User: The target is ribonuclease H from Nitrososphaerota.

Target sequence: MSNTAAVVEVYFDGLCLPKNPGGIACYAYVIKEKGGRLLHSGSGVAAEPSAQSTNNVAEYTALIKALEWLDENGYTSHWVEVKGDSQLVVKQMNGEFRVKNKQIIPLFQKAALLRRKFRDISIAWVPREQNSEADKLSERAYNNALLENPGLLDMIK

Starting minibinder: MVLSEAGIEQAAKAFTDEVDYSRKEIGLSPDEEKLAEKVLELIRQTRASTSLDEKNELILEAVRNLAKLFKAVDERLNQ

Folding the sequences together gives this model.
Amino acid sequence: MSNTAAVVEVYFDGLCLPKNPGGIACYAYVIKEKGGRLLHSGSGVAAEPSAQSTNNVAEYTALIKALEWLDENGYTSHWVEVKGDSQLVVKQMNGEFRVKNKQIIPLFQKAALLRRKFRDISIAWVPREQNSEADKLSERAYNNALLENPGLLDMIK
Amino acid sequence: MVLSEAGIEQAAKAFTDEVDYSRKEIGLSPDEEKLAEKVLELIRQTRASTSLDEKNELILEAVRNLAKLFKAVDERLNQ
């Protein structure tokens, strides 16, 4: 008889401020056991200001880094439920939207290759209110980036 | 994270410049103006403080309010 599968929940978020495109793109993800125990979280700068810096770059970066951590830590045989509040990223990952943007194509390809390593994985949209931990963590990453390097603001046209 | 006195002043100047830009070049709603005033008040308190630990706490709170300001402006302009 098979055991009840351990379920790992991933929440991911990205932002790009003060403008999108062109701001500071920051990512965050939170990895939990079902039932709420935190396994890991991560956050940081996905892209410095440039025309290629977007919230979608940040969202994909968050997804990729979460999947990389799970792969590196032995979770590819677990039941993994990935949740984010980006309909675009979720629909692209589920094959419902084509990926045409040149900056996103390599990120999508990397995320898709990582996803194939997982035996049981779903990627679903959730409303922002159900993604609050990841959202707060990406805001913290943005605040820390500005505090560590206020000159990033000067790079924004 | 802990900034030196010079790092705090660099941050204070940069955050003030961004608030000034937002007011003059973008224009702020009444709620956004409250956030802008909060940022500037926290910077004033930062400069008035004689405690490096307190300066670090105040400048961190200033950047949190600056991020809220940027988020509010972005949401209003992209409705």

Reply: All structures and binding effects discussed here are computed predictions, not measurements.

User: Is the binder worse after A67F than at the start?

Reply: No, it is predicted to bind far better. The starting design has no reliable placement on the target, whereas F67, in the binder's third helix, settles against target L15, L17, E139 and Y142. The ring probably fills a largely nonpolar space that alanine cannot span. This becomes the working design.

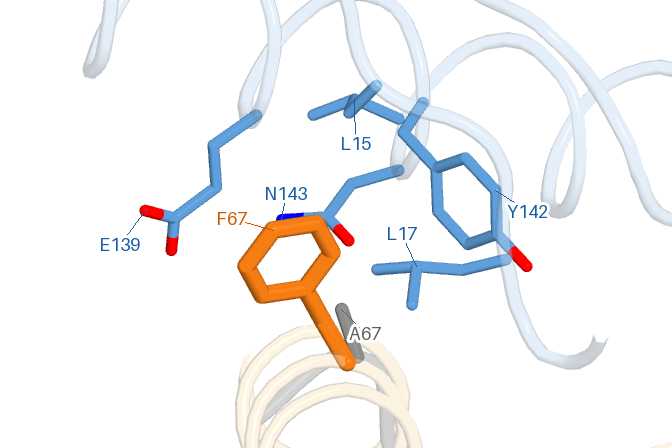
A67F beside target L15, L17, E139 and Y142, with the old side chain gray, the new one orange and target residues blue. In every panel, a dashed line is a polar contact in that particular model; the discussion ignores those that don't recur across predictions.

User: Does L60H make it a better binder?

Reply: No, a much worse one in the model. L60, in the third helix, only grazes target L147. Histidine holds no lasting contact, the binder shifts, and its neighbouring I59 loses target L147. Leucine may support that nonpolar patch indirectly, and it stays.

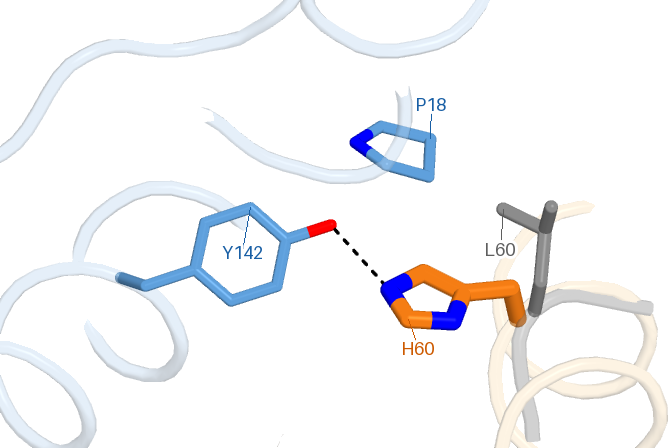
L60H with target P18 and Y142, the old binder overlaid on the new pose.

User: What's the likely effect of F70M?

Reply: Likely a large loss in binding. F70, a turn along from binder F67, rests on target P18, Y142 and L153. With methionine, no dependable binding arrangement emerges. A flexible chain seems a poor substitute for a broad ring bridging these residues.

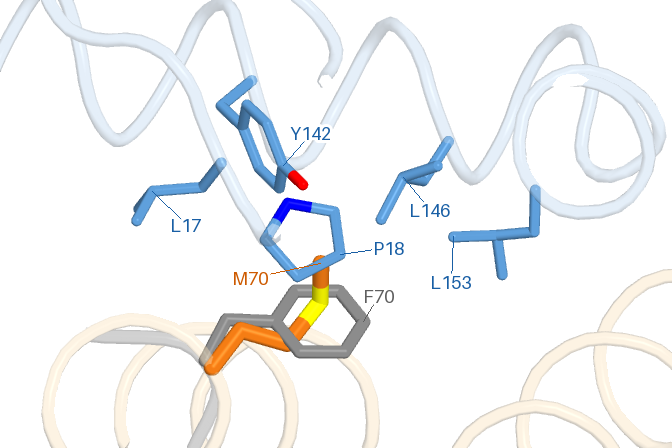
F70M on the earlier pose, near target P18, Y142 and L153.

User: Following A11Y, how does binding compare with the working design?

Reply: It is predicted to be far weaker. A11, in the first helix, just brushes target P150, and tyrosine leaves the binder's placement uncertain. There is probably too little room for its ring.

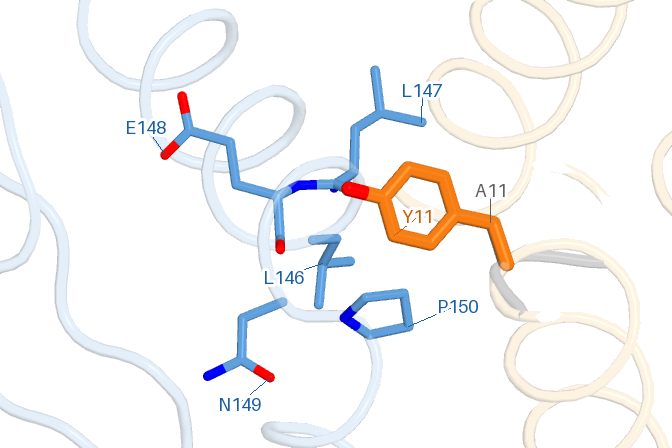
A11Y on the earlier pose, near target L146, L147 and P150.

User: Is F67P+F70H likely to harm binding?

Reply: Yes, likely severely. The rings covering target L15, L17, P18, E139, Y142 and L153 are both replaced, and no convincing complex forms. Proline may disrupt the helix and histidine is more polar than phenylalanine, but this step cannot separate their effects.

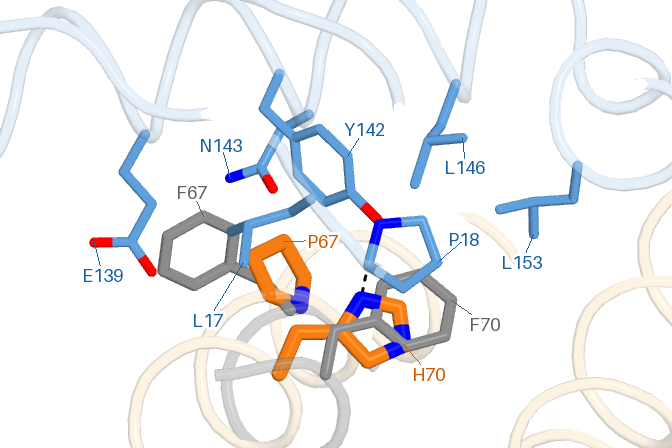
F67P+F70H with target L17, P18, Y142 and L153.

User: Tell me whether E18R leaves binding better or worse than in the working design.

Reply: Much worse, by prediction. E18, in the first helix, touches target L153 and forms a salt bridge with target K157. Arginine meets target L147 instead, and as the binder shifts, its F15, F67 and F70 lose target L146, L15 and Y142, respectively. Reversing the charge beside a lysine plausibly drives the move.

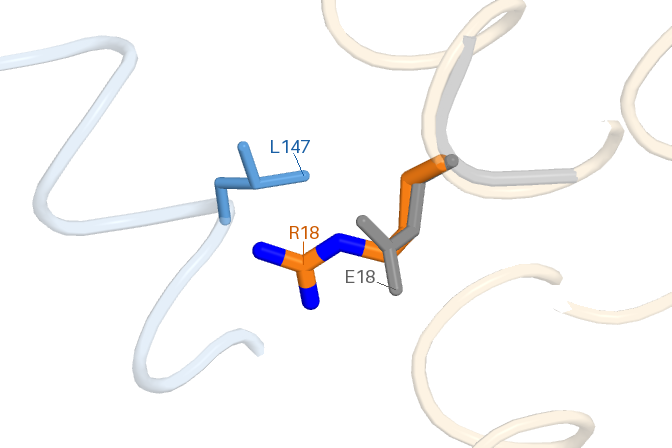
E18R with target L147, the old binder overlaid on the new pose.

User: Is the binder worse after Q10V+V63W?

Reply: Yes, it is expected to bind far worse. Q10 in the first helix lies against target P150, while V63 in the third nestles among target N143, L146 and L147. The variant finds no clear docking position. Crowding by tryptophan is plausible, though losing glutamine may also matter.

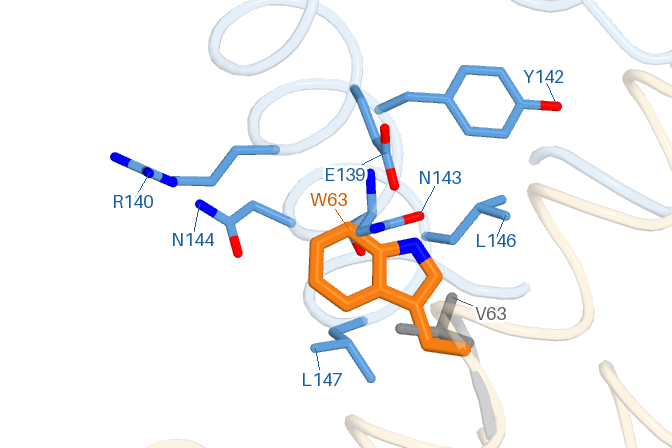
V63W on the earlier pose, near target N143, L146 and L147.

User: Does F15W make it a better binder?

Reply: No, the prediction is a far worse one. F15, in the first helix, fits against target L146, L147 and L153, while the tryptophan variant cannot be placed reliably. This leucine cluster apparently selects for size and shape as well as nonpolar character.

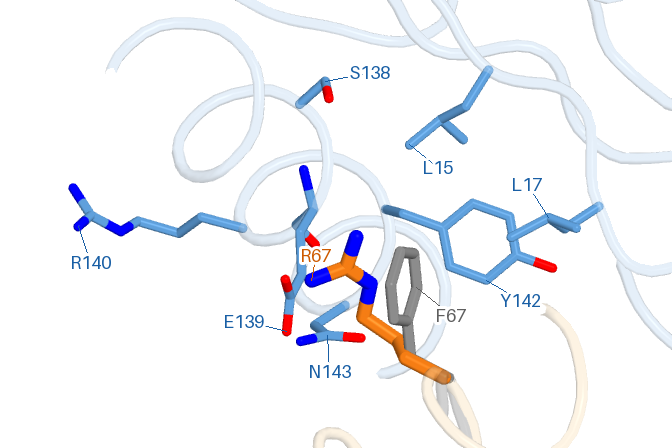
F15W on the earlier pose, near target L146, L147 and L153.

User: What's the likely effect of F67R?

Reply: Likely a large loss in binding. Arginine replaces the ring seated on target L15, L17, E139 and Y142, and the binding arrangement becomes uncertain. Although E139 offers an opposite charge, the site appears to prefer a nonpolar ring.

User: Which order do those two steps come in?

Reply: F67R comes before F15W. The full conversation in the correct order follows.

---

User: The target is ribonuclease H from Nitrososphaerota.

Reply: Both F67R and F15W are compared with the same working design, which carries only A67F, and neither is kept.

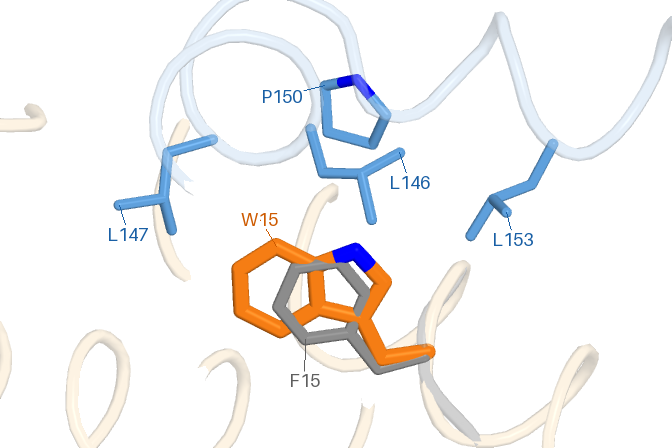
F15W on the earlier pose, near target L146, L147, P150 and L153.

User: Following I59L+F70M, how does binding compare with the working design?

Reply: It is modelled as worse. In the third helix, L59 keeps isoleucine's contact with target L147, while M70 holds target P18 and Y142 but loses L153. Binder A11 gains contact with target P150. The missing ring may account for the loss, but the contacts don't clearly explain why it is milder than with F70M alone.

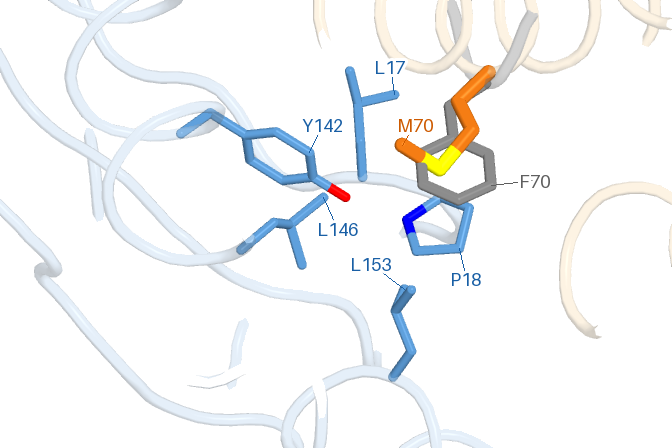
F70M with target P18, Y142 and L153.

User: Is A14D likely to harm binding?

Reply: Yes, likely a great deal. A14, in the first helix, sits on target P150, and aspartate leaves no dependable placement. Burying a charge against proline is probably costly.

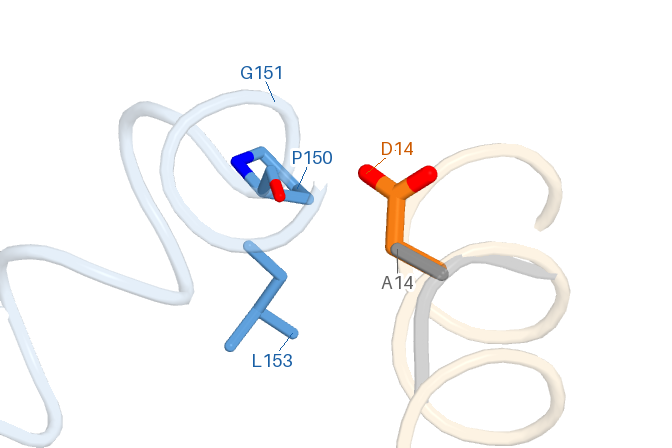
A14D on the earlier pose, near target P150, G151 and L153.

User: Tell me whether M1H leaves binding better or worse.

Reply: Better, by prediction. In the binder's opening loop, histidine keeps methionine's contacts with target L147 and E148 and adds a hydrogen bond to E148, which may explain the gain. M1H joins A67F in the working design.

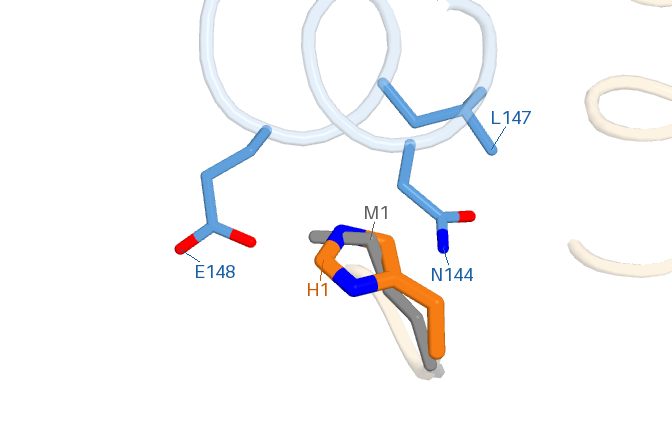
M1H with target N144, L147 and E148.

User: Is the binder worse after I59K?

Reply: Yes, it is predicted to bind far worse. Binder I59 leans on target L147, and with lysine no convincing complex forms. A charged side chain presumably suits that leucine poorly.

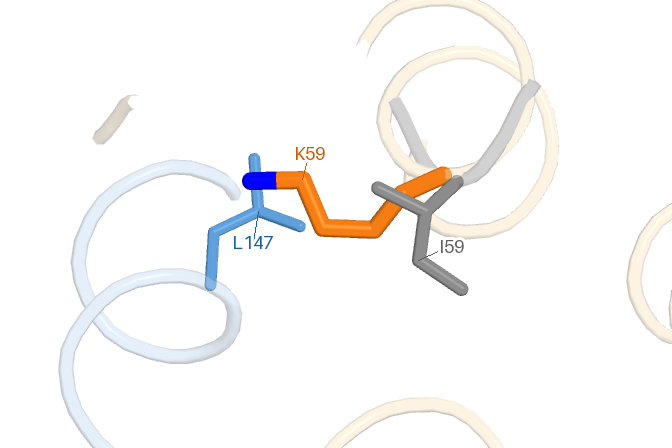
I59K on the earlier pose, near target L147.

User: Does I59V+D74T make it a better binder?

Reply: No, a much worse one in the model. In the third helix, I59 touches target L147 and D74 touches target L17; the variant has no clear docking position. Valine has less reach and threonine favors helices poorly, but neither change can be singled out.

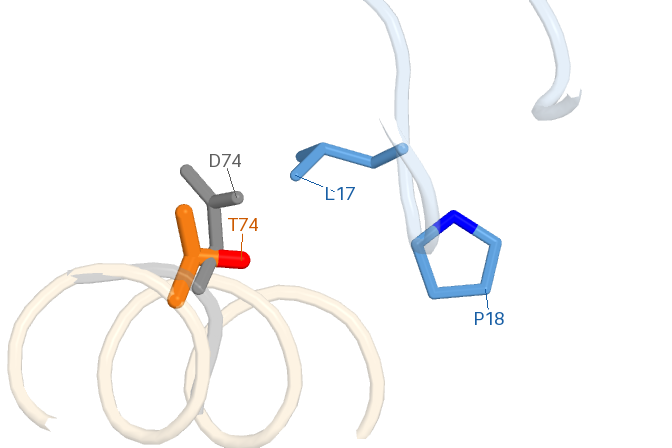
D74T on the earlier pose, near target L17 and P18.

User: What's the likely effect of D74Q?

Reply: Likely no real change in binding. Glutamine keeps the contact with target L17 and adds a hydrogen bond to the backbone of target C16. That bond may only repay the cost of displacing water. The working design keeps D74.

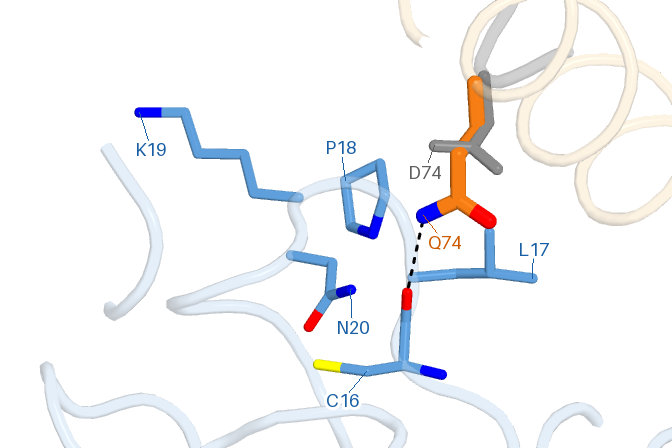
D74Q with target C16, L17 and P18.

User: Following G7R+D74Q, how does binding compare with the working design?

Reply: It is predicted to be better. G7, in the first helix, has no lasting target contact, whereas arginine reaches the backbone of target E148 with a hydrogen bond. Q74 again touches target L17 and bonds to the C16 backbone. Since D74Q alone is about neutral, G7R probably supplies the gain, at least alongside Q74. Both changes are kept.

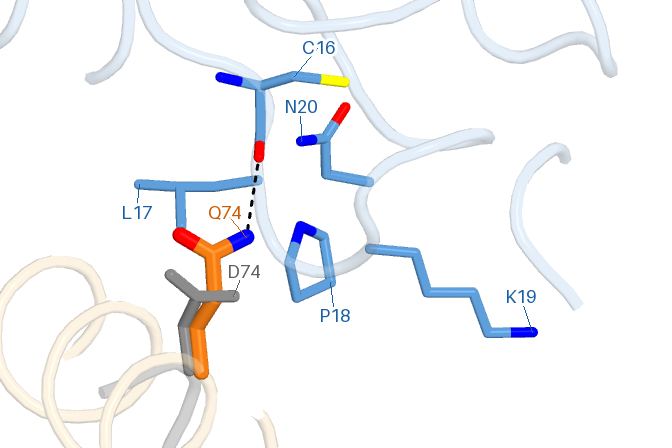
D74Q with target C16, L17 and P18.

User: Which design comes out best, and what does this target want?

Reply: A67F+M1H+G7R+D74Q is the best, with far better predicted binding than the start.

Its sequence: HVLSEARIEQAAKAFTDEVDYSRKEIGLSPDEEKLAEKVLELIRQTRASTSLDEKNELILEAVRNLFKLFKAVQERLNQ

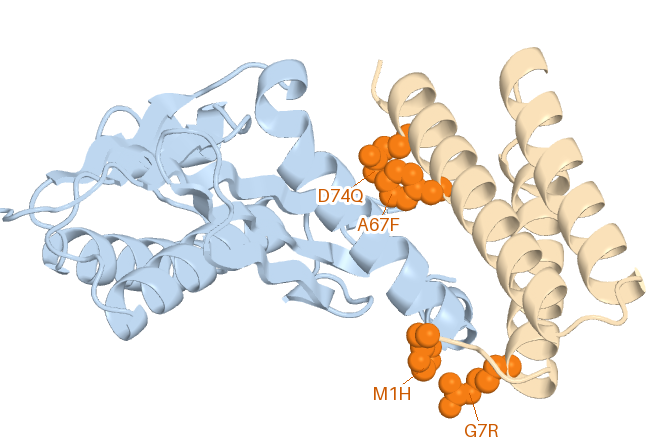
The final complex, with the target pale blue, the binder pale orange and side chains that differ from the start as orange spheres.

The predictions favor a nonpolar face built from the binder's first and third helices. Phenylalanine suits position 67 against target L15, L17 and Y142, position 70 against target P18, Y142 and L153, and position 15 against the target's leucine cluster. Binder I59 and V63 supply aliphatic contacts around target L147, while small A11 and A14 fit against target P150.

At the edges, they favor arginine at binder position 7, bonding to the target E148 backbone, and glutamate over arginine at 18. Histidine is favored at 1, although its contacts do not persist in the final model, and 74 accepts aspartate or glutamine. They disfavor extra bulk at 11 or 15, charge at 14, 59 or 67, histidine at 60, and giving up the phenylalanine at 67 or 70.